The target is a NusA N-terminal domain-containing protein from the Terrabacteria group.

Target sequence: MDIDLSILRMLGREKEIKFEVLVEAIEQALLNAYLKTPGAYDQARAVVDRKTGHVVVWATEFDNDDNAIGEFEDT

Starting nanobody, numbered sequentially along the chain: QVQLQESGGGLVQAGGSLRLSCAASGRISRELIQAWFRQTPGKEREFVAAIIPTLGKILYADSVKGRLTISRGNAKNTVSLQMNVLKPDDTAVYYCAALLLEPFNIGSYWGQGTQVTVSS

All structures and effects on binding described here were predicted by computer, not measured.

## Mutant 1

The first mutant combined Gly56 to Asp, Leu99 to Arg, Glu102 to Asp and Phe104 to Met. Leu99, in CDR3, lay against the target's Ile26, while the others made little contact. The modelled complex appeared far less stable than with the starting nanobody, which remained the working design. No reliable pose emerged. Burying arginine's charge among hydrophobic residues was one plausible cause.

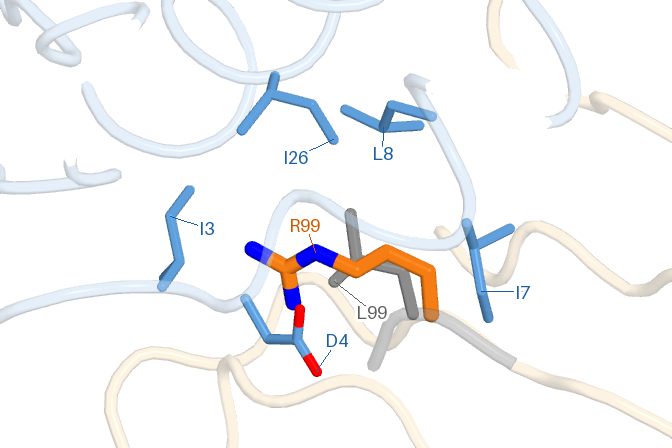
Leu99 to Arg near target Ile7, Leu8 and Ile26, with the old side chain gray, the new orange and the target blue. The close-ups each come from a single predicted structure, whose polar contacts are dashed; the discussion ignores those that don't recur across predictions.

## Mutant 2

Next came Leu59 to Ile, Leu101 to Asp, Asn105 to Leu and Ser108 to Gly. Leu59 rested on the target's Glu16 and Ile17, Ser108 met its Asp4, and Leu101 grazed its Leu30 and Ala33. The predicted complex was much looser than the working design's. Ile59 kept only the Ile17 contact, Asp101 made no steady contact and Gly108 only skimmed the target. These small losses may have added up.

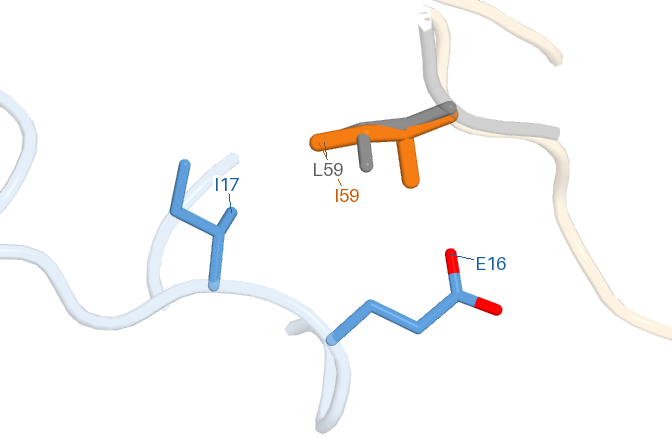
Leu59 to Ile beside target Glu16 and Ile17.

## Mutant 3

This mutant carried Arg30 to Pro, Leu32 to Ala, Ile52 to Gln and Leu99 to Arg. Leu32 and Leu99 flanked the target's Ile26, and Ile52 touched its Leu22. Predicted to bind far worse, the variant was dropped. It had no dependable pose, perhaps because three hydrophobic contacts became small, polar or charged at once.

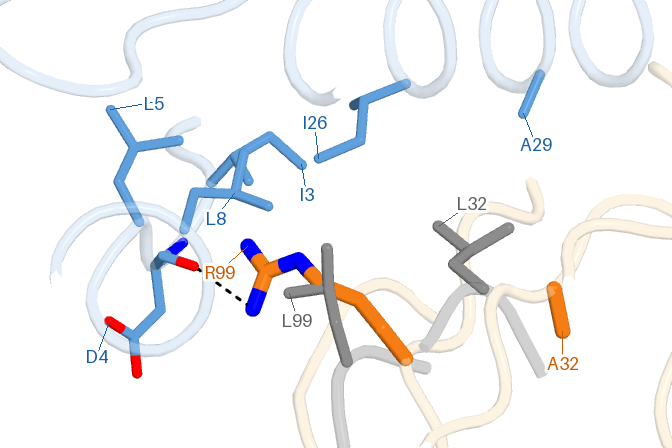
Leu99 to Arg and Leu32 to Ala around target Leu8, Ile26 and Ala29.

## Mutant 4

The substitutions were Lys57 to Ile, Ala97 to Tyr, Ala98 to Phe and Leu101 to Ile. Of the old residues, only Ala97 sat firmly on the target, at Ile7. Estimated affinity was lower than the working design's. Ile101 settled onto the target's Ala29, Leu30 and Ala33, but the binder lost contacts with Leu8 and Asp4. Two aromatic rings replacing alanines may have shifted the fit.

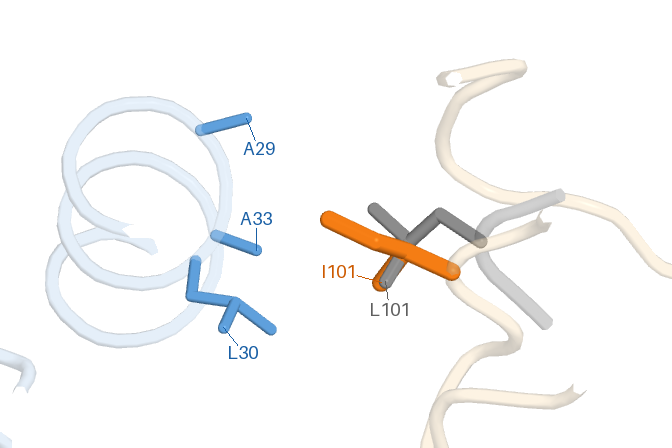
Leu101 to Ile beside target Ala29, Leu30 and Ala33.

## Mutant 5

Asn105 to Gly and Ser108 to Gly removed two CDR3 side chains, one brushing the target's Met1 and one meeting its Asp4. Predicted binding went down. Gly108 let go of Asp4, and contacts with the target's Leu8 and Leu22 vanished, although the binder's Glu44 gained a salt bridge to target Arg13. The glycines may also have made the loop too flexible.

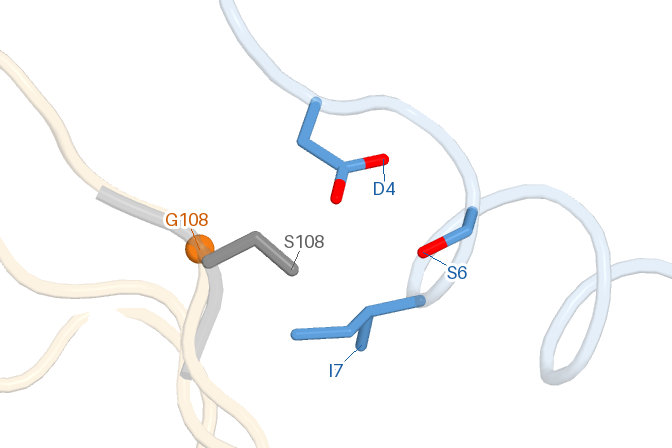
Ser108 to Gly near target Asp4, Ser6 and Ile7.

## Mutant 6

Ile33 to Val, Ile52 to Ala, Leu59 to Phe and Leu99 to Met all altered contact residues. Ile33 covered the target's Ile7, Leu8 and Leu11, while the others touched Leu22, Glu16 and Ile17, and Ile26, respectively. Modelled binding worsened. Met99 added Leu8, but Val33 traded Ile7 and Leu8 for Leu22, and Ala52 lost touch altogether. The two shortened side chains probably covered this hydrophobic surface less well.

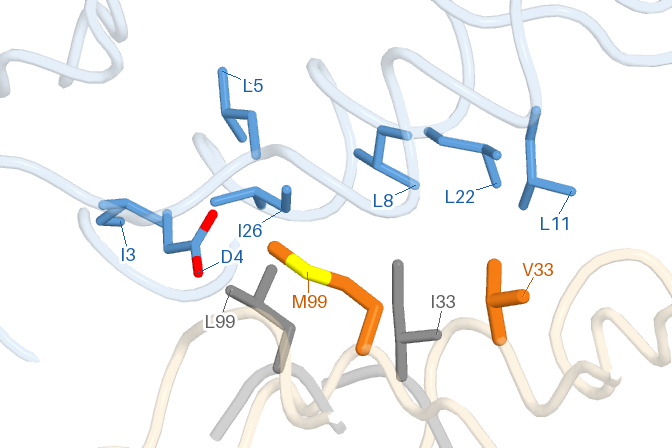
Leu99 to Met and Ile33 to Val near target Leu8, Leu11, Leu22 and Ile26.

## Mutant 7

Ile52 to Val and Ser108 to Phe changed the residues facing the target's Leu22 and Asp4. The modelled complex appeared about as stable as the working design's, and neither substitution was kept. Val52 still reached Leu22. Phe108 held Asp4 and added Ile7, but the binder's Trp110 lost Ile7, so the gain may have been cancelled.

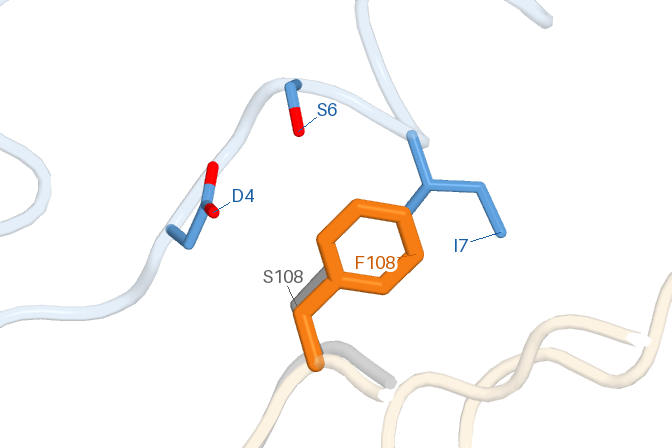
Ser108 to Phe near target Asp4 and Ile7.

## Mutant 8

Here Ile33 to Tyr and Ala97 to Trp joined Ser108 to Thr and Tyr109 to Ile. Ile33 and Ala97 shared the target's Ile7, Tyr109 grazed it, and Ser108 met Asp4. The complex was predicted to be much looser. Tyr33 hydrogen-bonded to the backbone of target Leu22 but left Ile7 and Leu11, and the binder's Trp110 lost target Met10. Two big rings likely crowded the core of the interface.

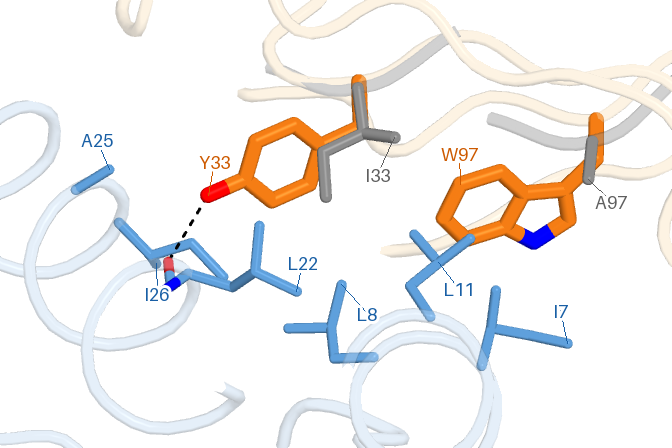
Ile33 to Tyr and Ala97 to Trp near target Ile7, Leu11 and Leu22.

## Mutant 9

This mutant combined Leu59 to Phe, Leu99 to Val, Phe104 to Leu and Tyr109 to Arg. Leu59 touched the target's Glu16 and Ile17, Leu99 its Ile26, and the other two very little. With no predicted gain or loss, the working design stayed. Phe59 preserved both contacts, and Val99 swapped Ile26 for Ile7, apparently an even trade.

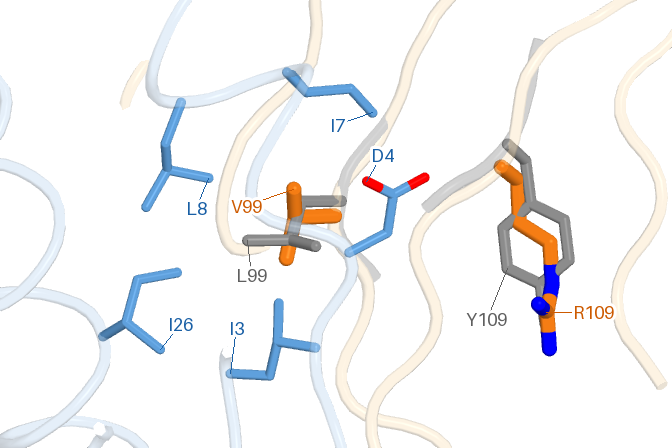
Leu99 to Val and Tyr109 to Arg near target Asp4, Ile7 and Ile26.

## Mutant 10

Four leucines changed: Leu32 to Pro, Leu55 to Arg, Leu59 to Met and Leu101 to Ile. Leu32 touched the target's Ile26, Leu55 its Val21 and Ala25, and Leu59 its Glu16 and Ile17. Estimated affinity fell far below the working design's, with no trustworthy pose. Proline may have distorted CDR1, and arginine would suit its nonpolar neighbours poorly.

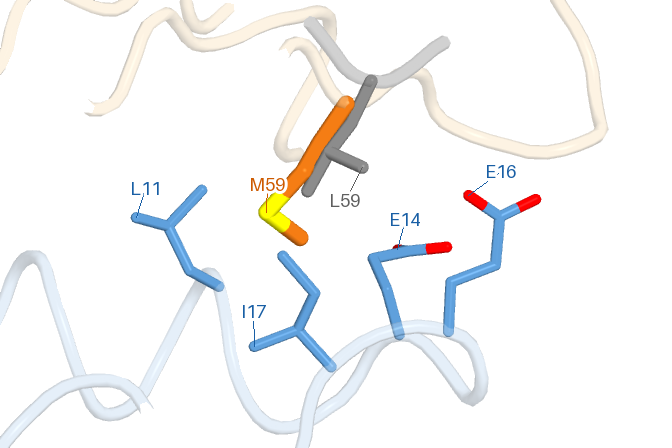
Leu59 to Met near target Glu14, Glu16 and Ile17.

## Mutant 11

The substitutions were Gly56 to Asn, Leu99 to Ile, Phe104 to Val and Asn105 to Arg. Only Leu99 had a firm contact, with the target's Ile26. Predicted binding went up, and this became the working design. Ile99 spanned the target's Ile7, Leu8 and Ile26, while the other three made little contact. Its branched shape plausibly filled that patch better, though it was not tested alone.

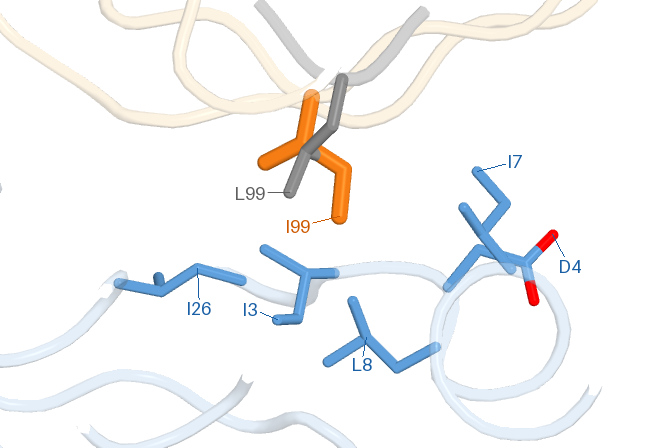
Leu99 to Ile among target Ile7, Leu8 and Ile26.

## Mutant 12

Pro53 to Gly came with Ile106 to Val. Pro53, in CDR2, had no steady contact, while Ile106 lay against the target's Met1, Ile3 and Val55. Modelled binding improved, and both were carried into the working design. Val106 kept Ile3 and Val55, and the binder's Thr54 newly reached target Ala25. Removing proline may have let CDR2 settle closer, though either substitution could be responsible.

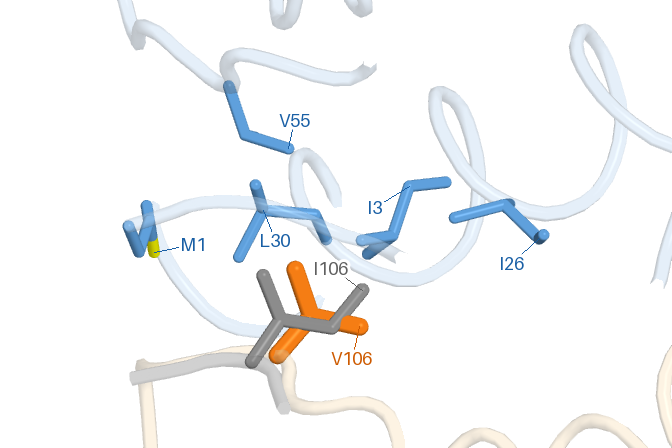
Ile106 to Val near target Met1, Ile3 and Val55.

## Mutant 13

This mutant bore Arg30 to Ser, Leu32 to Tyr, Arg105 to Ile and Ser108 to Lys. Leu32 now touched the target's Ile26 and Ala29, and Ser108 touched Ile3 and hydrogen-bonded to the Asp4 backbone. The modelled complex appeared far less stable than the working design's and had no reliable pose. Tyrosine may have been too bulky, and lysine could have disrupted the hydrogen bond.

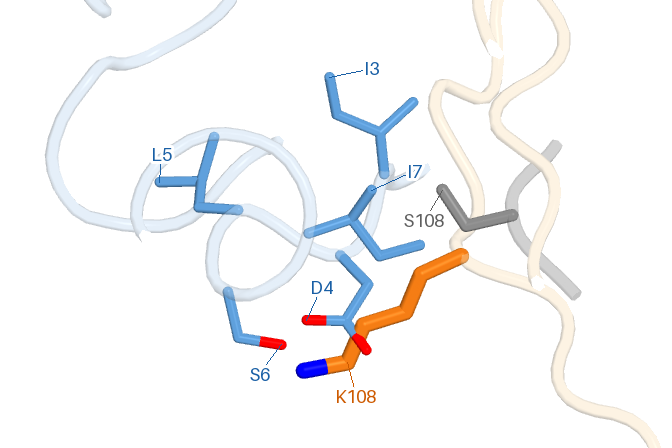
Ser108 to Lys, overlaid on the earlier design's pose, near target Ile3, Asp4 and Ile7.

## Mutant 14

Ile52 to Phe, Thr54 to Ala and Leu55 to Tyr in CDR2 accompanied Pro103 to Asn in CDR3. The CDR2 trio covered the target's Ile17, Leu22 and Ala25. The predicted complex was looser. Phe52 added Leu11 and Ile17, and Tyr55 hydrogen-bonded to the target's Val21 backbone, while Ala54 lost Ala25 and the binder's Val104 left target Thr37. With gains alongside losses, the contacts did not clearly explain the decline.

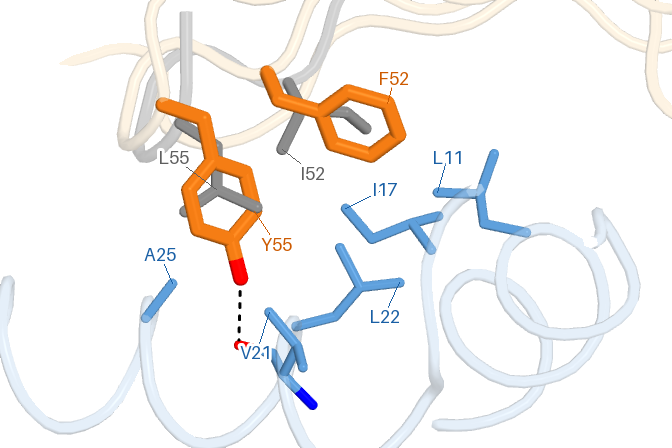
Leu55 to Tyr and Ile52 to Phe near target Ile17, Val21 and Leu22.

## Mutant 15

Gly107 to Ile and Ser108 to Arg enlarged two neighbours. Gly107 brushed the target's Asp2, and Ser108 hydrogen-bonded to its Asp4 backbone. The variant was predicted to bind far worse and was dropped. Arg108 formed a salt bridge with Asp4 and a hydrogen bond to Ser6, but CDR3 lost the target's Ile26, Thr37 and Val55. The pair probably pushed the loop out of place.

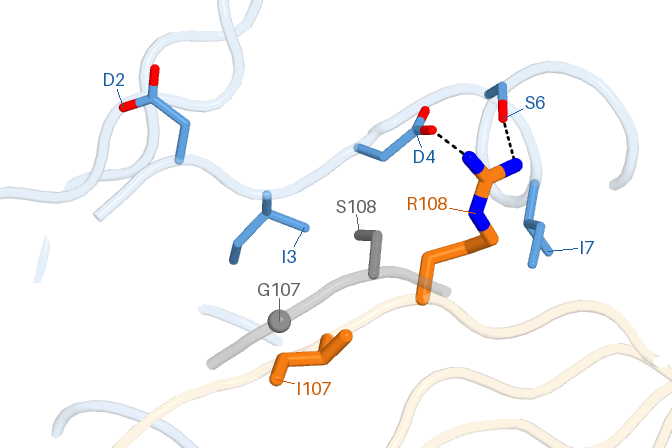
Ser108 to Arg and Gly107 to Ile near target Asp2, Asp4 and Ser6.

## Mutant 16

The substitutions were Gly53 to Glu, Thr54 to Ile, Leu100 to Ile and Arg105 to Ser. Only Thr54 rested firmly on the target, at Ala25. Estimated affinity was close to the working design's, so none was kept. Ile54 added Ile26, perhaps offset by the binder's Ile99 losing target Ile7 and its Lys65 losing a salt bridge to target Glu16.

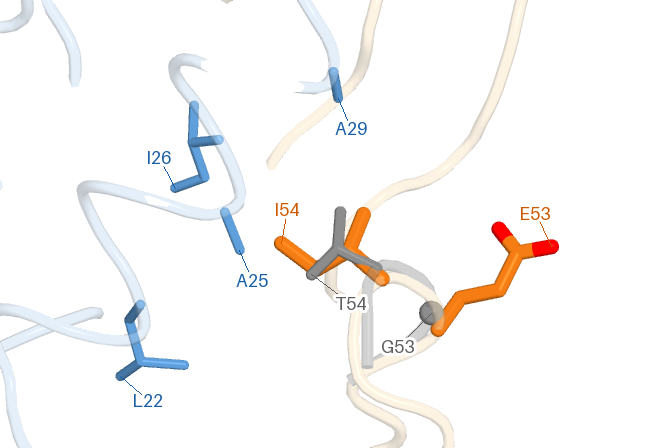
Thr54 to Ile and Gly53 to Glu near target Ala25 and Ile26.

## What the target wants

The best design was mutant 12, predicted to bind better than the start through Pro53 to Gly, Gly56 to Asn, Leu99 to Ile, Phe104 to Val, Asn105 to Arg and Ile106 to Val.

Final sequence: QVQLQESGGGLVQAGGSLRLSCAASGRISRELIQAWFRQTPGKEREFVAAIIGTLNKILYADSVKGRLTISRGNAKNTVSLQMNVLKPDDTAVYYCAAILLEPVRVGSYWGQGTQVTVSS

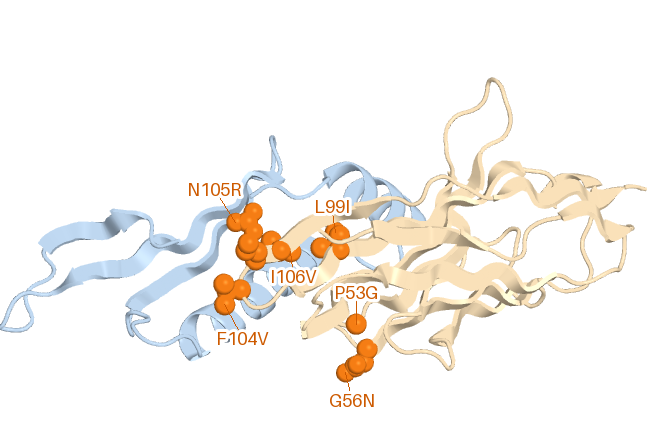
The final complex, with the target pale blue, the binder pale orange and the changed side chains as orange spheres.

The predictions favored medium-sized aliphatic side chains against the target's hydrophobic helices: Ile99 across Ile7, Leu8 and Ile26, Leu32 on Ile26 and Ala29, Ile33 on Leu11, Ile52 on Leu22, and Leu55 on Ile17 and Ala25. The binder's framework aromatics Phe37, Phe47 and Trp110 covered target Ile7, Met10 and Leu11. At the edges, Val106 met target Ile3 and Val55, Ser108 hydrogen-bonded to the Asp4 backbone, and Lys65 paired with Glu16. Valine at binder position 52 and phenylalanine at 59 or 108 appeared tolerable.

The predictions disfavored mutants that replaced Leu32, put arginine at 55 or 99, put large rings at 33 or 97, or put glycine or a positive charge at 108. These changes always came with others, so individual blame remained uncertain. Still, a new salt bridge or hydrogen bond did not rescue mutants that lost hydrophobic packing.